Side-chain replacements in a nanobody directed at the small subunit of propanediol dehydratase reactivation factor

The starting design was a 124-residue nanobody (VHH), modelled with its three complementarity-determining regions (CDRs) against a helix and an adjoining strand of the target, the small subunit of propanediol dehydratase reactivation factor. Every structure and outcome described here was computed, and none was measured.

Target sequence: MSLTEMTRPAILLLADTAAKQSGWRQLLLGMEEEGIPFVINDMDQQAMPLADRAHLAASVSPLSVGIAVGTEDIAVHDPHLPAHQPLFVLTRYPSRPAEEIRRLGCNAARLVKGLPFK

Starting design: QVQLVESGGGLVQAGDSLRVSCAGSGFFDDILAMGWFRQAPGKEREFVASIFLEERIKYADSVRGRFTISRDNAESMMYLQMNSLKPEDTAVYYCAASRGVYSGFKEPSDYEYWGQGTQVTVSS

Folding the sequences together gives this model.
């Protein structure tokens, strides 16, 4: 998705194309439950560490929340934090209960809303 | 590009059942949400049903309990099973799809791709 396509407020997710068949899409259900818009971009940023990808997504997002989905980990970021220090990281998400992944999505949306985390 | 083609519309009697189908092509596996809308003459296009990630299904109050949305990703199809049809269900039915999520899936602006529509007419 180009920057022009990001004129609508939304959380930006940068998802590794190799992760398409993992359980990370439970994250999306969490954000939908909280009612915050999101857009997924399949741009290949393999040379960039996961945390830096999440930071880039947060910096581009009009809602100032970015998410990077790798093959093993998910990072949620805020443009005001140092790039290597994401706000949340869920390690080894393919082996975690779906509820943990969904809750991370809820909490990303709650960052936007300023609500207490779940 | 995603292309959507509806089929299965027709003329039926009140109380009948009818199934309309939506065939998808292109990058269909990237579609996160699909929905059905309908438009009667002189009215605005209105929400009927949506399905998000095969798990979250929503219906308009006027059709809940009578209509069932489903999606078959292996065949790149979406269906709307319409039971107990009423004359007020008469409309052109449109399928819609989106790779992004911008609100609750109940507004036309939530969807990026649209079919051409299929006419459903329910006589009394």
């Amino acid at each position: 998705m180009s920057l022009t396509e990001m004129t609508r407020p939304a959380i930006l997710l940068l998802a590794d194309t190799a992760a398409k068949q993992s359980g990370w899409r439970q994250l999306l259900l969490g954000m939908e439950e909280e009612g915050i818009p999101f857009v997924i971009n399949d741009m290949d940023q393999q040379a960039m560490p996961l945390a830096d990808r999440a930071h880039l997504a947060a910096s581009v997002s009009p809602l100032s929340v970015g998410i990077a989905v790798g093959t093993e980990d998910i990072a949620v970021h805020d443009p005001h934090l140092p790039a290597h220090q994401p706000l949340f990281v869920l390690t080894r998400y393919p082996s975690r209960p779906a509820e943990e992944i969904r809750r991370l999505g809820c909490n990303a949306a709650r960052l936007v809303k300023g609500l207490p985390f779940k | 590009q995603v292309q959507l083609v509806e089929s299965g519309g027709g003329l039926v009697q009140a109380g009948d059942s009818l199934r309309v189908s939506c065939a998808g092509s292109g990058f269909f596996d990237d579609i996160l949400a699909m929905g059905w809308f309908r438009q009667a003459p002189g009215k605005e296009r209105e929400f009927v049903a949506s399905i998000f990630l095969e798990e979250r299904i929503k219906y308009a109050d006027s059709v809940r309990g009578r209509f069932t949305i489903s999606r078959d990703n292996a065949e790149s199809m979406m269906y709307l099973q319409m039971n107990s049809l009423k004359p007020e269900d008469t409309a052109v039915y449109y399928c819609a799809a989106s790779r992004g999520v911008y609100s609750g899936f109940k507004e036309p602006s939530d969807y990026e791709y649209w079919g051409q529509g299929t006419q459903v007419t329910v006589s009394s």

Residues are numbered sequentially along each chain, without an antibody numbering scheme. In the binder's CDR1, D30 formed a salt bridge with target K20, and L32 lay against target R25. CDR2 covered the helix, placing F52 and L53 on target L28 and L29, while binder R56 and K58 paired with target E32. From CDR3, V101 and Y102 reached the target strand at F38 and V39. Each mutant was built on the running best, initially this design, and compared with it.

1. The binder received I31->L in CDR1 and G100->N in CDR3. I31 had no persistent target contact, and G100 only grazed target F38. Predicted binding was improved, and the mutant became the running best. L31 also stayed off the target, whereas N100 rested on target V39 and hydrogen-bonded to the backbone of target I40. Binder K58 lost its salt bridge to target E32. An amide suits the exposed backbone of a strand, which may explain the gain, although the two replacements were not separated.

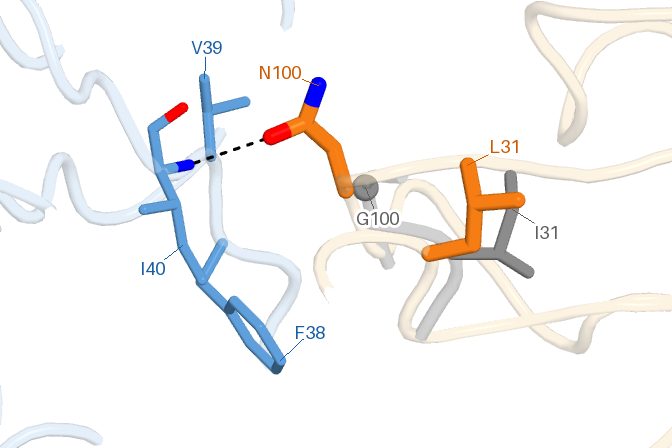
G100->N and I31->L near target F38, V39 and I40, with old side chains in gray, new ones in orange and target residues in blue. Dashes in these pictures mark polar contacts in a single prediction; the text goes by what most predictions agree on, which may be fewer bonds.

2. V101->F enlarged a CDR3 residue that touched target F38 and shared a backbone hydrogen bond with it. Predicted affinity rose, and F101 was carried forward. The phenylalanine kept both interactions and also reached target E32, G35, I36 and P37, while binder F105 lost contact with target E32. This lone replacement accounted for the gain, probably because the ring covered the turn between helix and strand, which valine was too short to span.

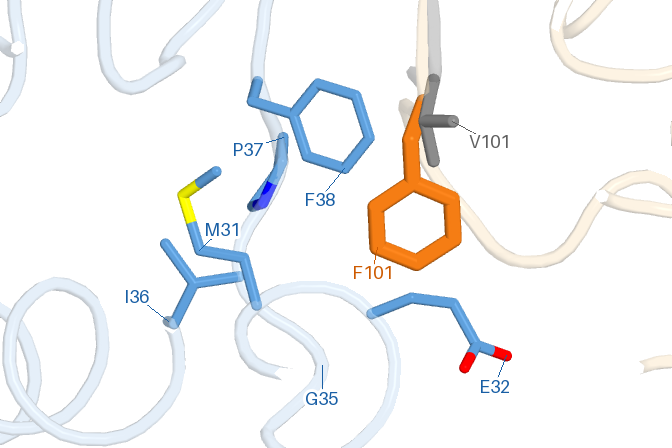
V101->F with target E32, G35, I36, P37 and F38.

3. R56->S in CDR2 was combined with K106->R in CDR3. Binder R56 lay along target L29 and E32 and formed a salt bridge with the latter, though it was also near the positive target R102. K106 had no lasting target contact. The mutant ranked worse. S56 scarcely reached target E32, R106 remained unengaged, and binder L32 lost contact with target I40. Removal of the salt bridge and of arginine's long packing surface was the likelier cause.

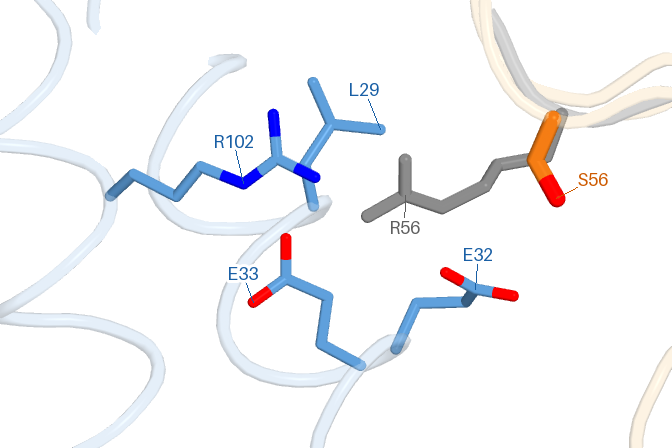
R56->S with target L29, E32, E33 and R102.

4. R56->S was made alone, again replacing the binder arginine that contacted target L29 and E32. The predicted effect was negative. Serine made only marginal contact with target E32, and this replacement was thus sufficient for a loss. Arginine's reach and its pairing with the acidic helix apparently outweighed any repulsion from target R102.

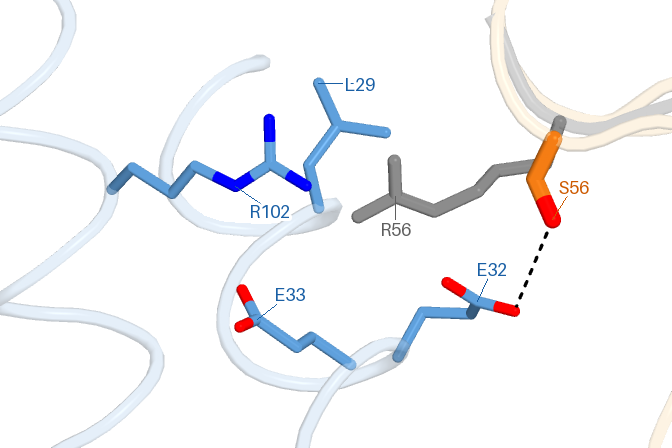
The single replacement R56->S beside target L29, E32, E33 and R102.

5. D30->E in CDR1 accompanied R56->S. Binder D30 paired with target K20 while lying near the acidic target D42, and R56 paired with target E32. Predicted binding was greatly reduced. S56 hydrogen-bonded to target E32, but E30 lost the bridge to target K20 and stayed close to target D42. Since the loss exceeded that of R56->S alone, the longer acid probably added a penalty by keeping the repulsion without the attraction.

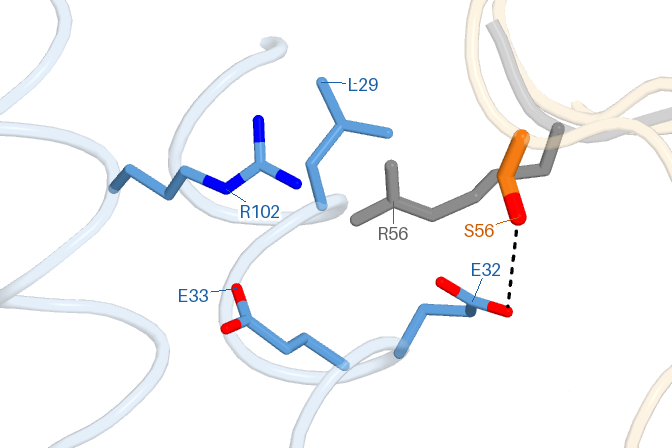
R56->S in mutant 5, shown with target L29, E32, E33 and R102.

6. The replacements were D29->Y in CDR1 and F52->R in CDR2. The backbone of D29 hydrogen-bonded to target R25, and F52 sat against target L29, E32 and F38. Predicted affinity fell. Y29 only brushed target Q21, R52 formed a salt bridge with target E32, and the binder shifted. Its F27 now met target T17 and its F28 met target A15 and W24, while its L32 left target L28 and F38. A new charge pair seemingly could not make up for an aromatic ring on this largely nonpolar patch, though Y29 may have contributed.

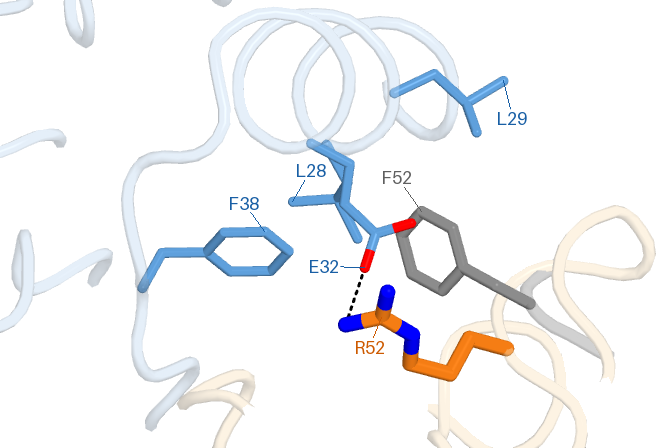
F52->R with target L28, L29, E32 and F38.

7. F101->V and Y102->R changed adjacent CDR3 residues. F101 covered target E32 and G35 through F38, and Y102 leaned on target R8 and V39. This mutant ranked far worse. V101 retained only target F38, while the new arginine lost target V39 and placed its positive charge beside target R8. Binder K58 and F105 regained contact with target E32, but binder L32 left target I40. Poorer coverage and charge repulsion plausibly acted together.

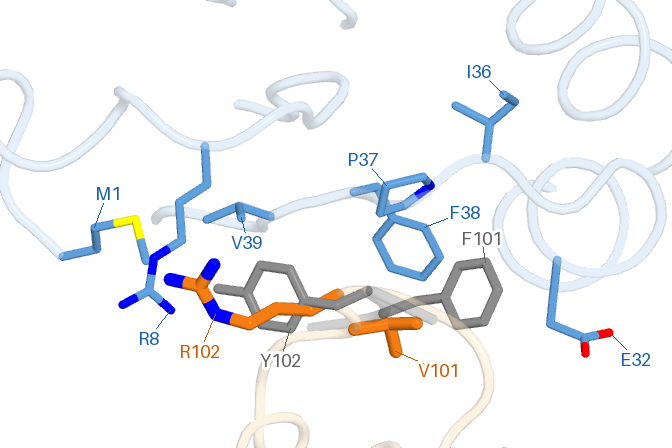
F101->V and Y102->R with target R8, E32, I36, P37, F38 and V39.

8. D30->I and N100->Y replaced the binder's partner for target K20 and the amide that contacted target V39 and I40. The predicted effect was strongly negative. In a shifted pose, I30 lay on target I40 and N41, and Y100 on target R8 and V39. Binder L32 and F52 lost contacts with the target helix. The added nonpolar surface was probably a poor exchange for a salt bridge and a hydrogen bond that helped position the binder.

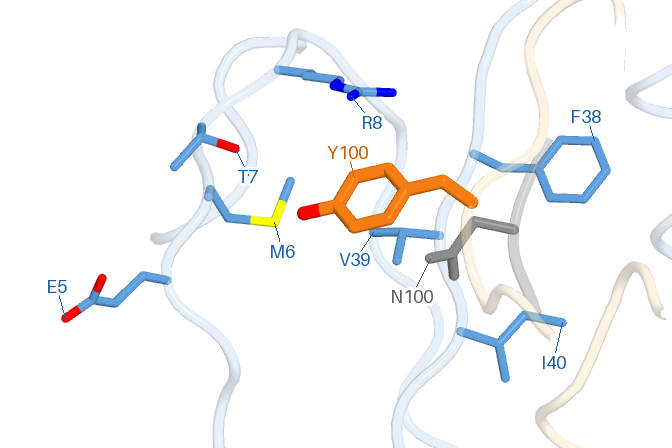
N100->Y with target R8, F38, V39 and I40.

9. The same binder positions received D30->N and N100->L, altering the side chains that bonded to target K20 and the backbone of target I40. Predicted affinity fell sharply. The complex could not be modelled reliably, so no new contacts could be assigned. Asparagine lacks aspartate's charge and a leucine side chain cannot hydrogen-bond, which offered a possible explanation on chemical grounds alone.

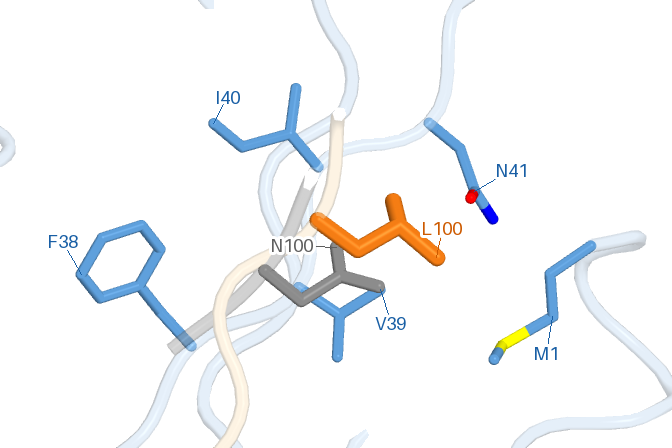
N100->L with target F38, V39, I40 and N41.

10. E55->D in CDR2 was paired with D110->Y in CDR3. E55 lightly touched target Q26, L29 and R102, and D110 had no stable target contact. Predicted binding was much reduced. The binder's placement was uncertain, and the sparse contacts of the original residues did not explain so large a loss.

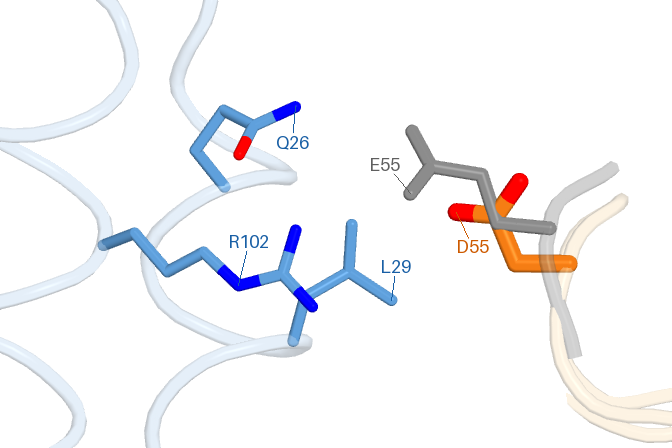
E55->D with target Q26, L29 and R102.

11. L32->I in CDR1 was made together with R99->K in CDR3. L32 contacted target L28, F38 and I40, and R99 formed a salt bridge with target D42. The mutant ranked better and became the running best. I32 kept only target F38, and K99 gave up the salt bridge and just skimmed target I40. Both positions lost contacts, so the contacts did not account for the gain, and neither replacement could be credited separately.

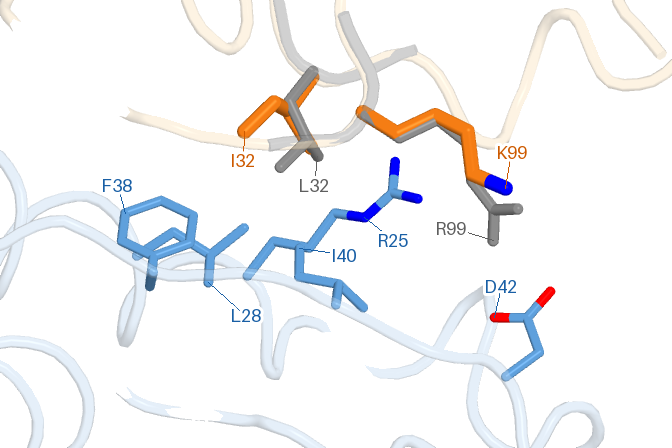
L32->I and R99->K with target R25, L28, F38, I40 and D42.

12. N100->G and F101->V restored two starting residues in CDR3. N100 engaged target V39 and I40, while F101 spanned the target's turn and F38. The effect on predicted binding was large and negative. G100 made a backbone hydrogen bond with target I40, but V101 had only glancing contact with target R8 and F38. Binder E55 also lost a hydrogen bond to target Q26. A backbone link alone appeared unable to substitute for the packing of the two side chains.

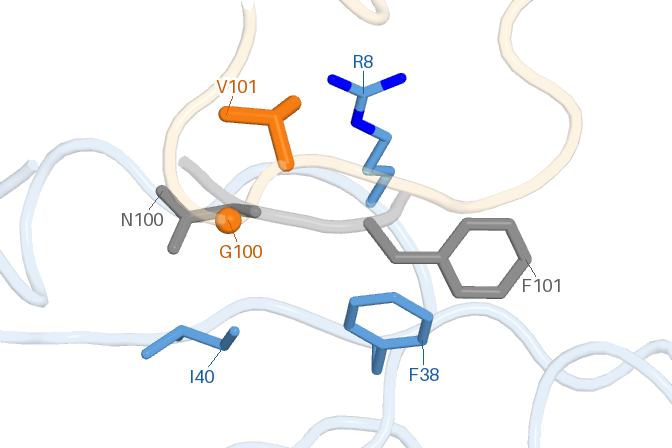
N100->G and F101->V with target R8, F38 and I40, the previous binder superimposed on the new pose.

13. R56->S was combined with F105->M in CDR3. Binder R56 still contacted target L29 and E32, whereas F105 had no consistent partner on the target. Predicted affinity fell steeply. S56 hydrogen-bonded to target E32, and M105 stayed unengaged. Binder S103 and D110 gained polar contacts with target G35 and R8, respectively, but binder F101 lost target G35 and P37, and binder E55 lost target Q26. Poorer seating of F101 may have compounded the loss of the arginine.

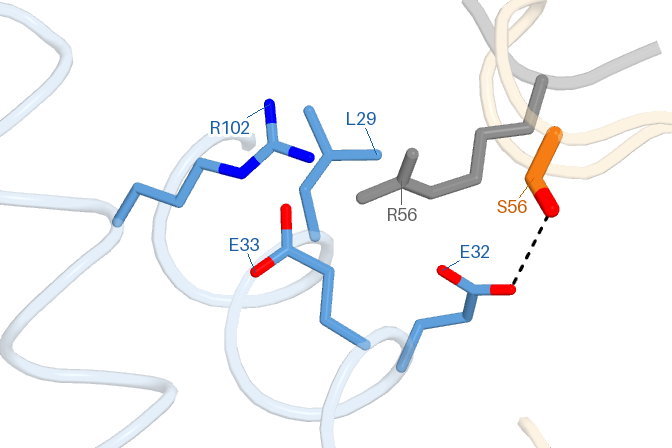
R56->S in mutant 13, alongside target L29, E32, E33 and R102.

14. Within CDR1, D30->E lengthened the acid paired with target K20, and I32->V shortened a side chain resting on target F38. Predicted binding was reduced. E30 again lost the salt bridge while remaining near target D42, and V32 made only faint contact with target R25, L28, F38 and I40. The backbone of binder S109 lost its hydrogen bond to target R8. As in mutant 5, glutamate seemed to fit less well than aspartate, although it was never tested alone.

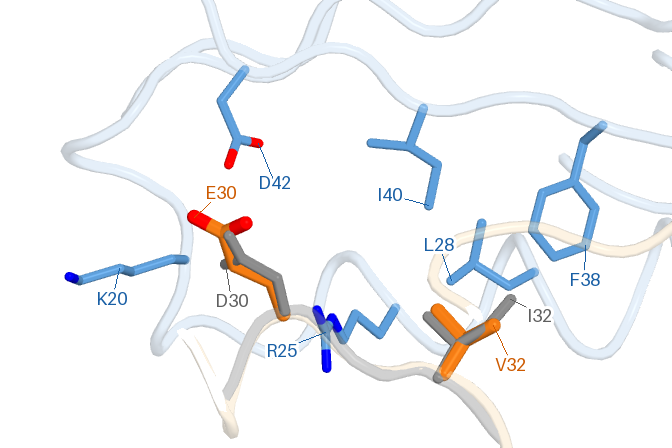
D30->E and I32->V with target K20, R25, L28, F38, I40 and D42.

15. I32->V and A33->V altered neighbors in CDR1. I32 touched target F38, and A33 had no sustained target contact. The mutant ranked worse. V32 still reached target F38, and V33 stayed off the target. Binder F105 gained contact with target E32, but binder E55, F101 and S109 lost their contacts with target Q26, G35 and R8, respectively. These scattered changes suggested an indirect effect on how the loops sat, which either replacement could have caused.

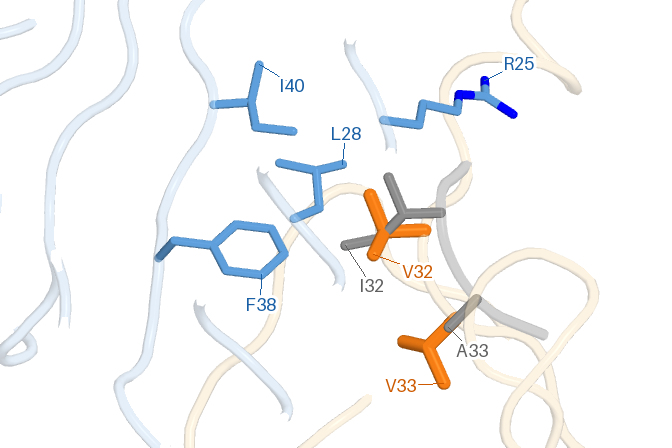
I32->V and A33->V with target R25, L28, F38 and I40.

The best design overall was mutant 11, which carried I31->L, L32->I, R99->K, G100->N and V101->F. It ranked far better than the starting design, and its interface was predicted with confidence.

Final design: QVQLVESGGGLVQAGDSLRVSCAGSGFFDDLIAMGWFRQAPGKEREFVASIFLEERIKYADSVRGRFTISRDNAESMMYLQMNSLKPEDTAVYYCAASKNFYSGFKEPSDYEYWGQGTQVTVSS

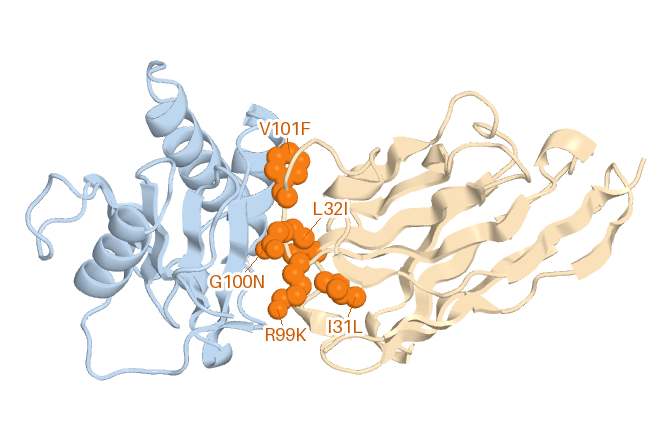
The final complex, with the target in pale blue, the binder in pale orange and side chains that differ from the start as orange spheres.

Against this target, the predictions favored a CDR3 that followed the strand and covered the preceding turn. The clearest preference was for phenylalanine over valine at binder position 101, where the ring spread from target E32 to F38. Beside it, the preferred designs had an amide at 100 for the backbone of target I40 and a tyrosine at 102 against target R8 and V39. On the helix, they placed the hydrophobic binder residues F52 and L53 over target L28 and L29, with the long, positive R56 reaching target E32 and E55 bonding to target Q26. In CDR1, they kept a short acid at 30 for target K20 and a leucine-sized hydrophobe at 32 against target F38.

The predictions disfavored serine at binder position 56 even on its own. Evidence from paired replacements also argued against arginine at 52 or 102, glutamate or an uncharged residue at 30, leucine or tyrosine at 100, and valine at 32. New contacts elsewhere did not rescue mutants that gave up the central packing and charge pairs.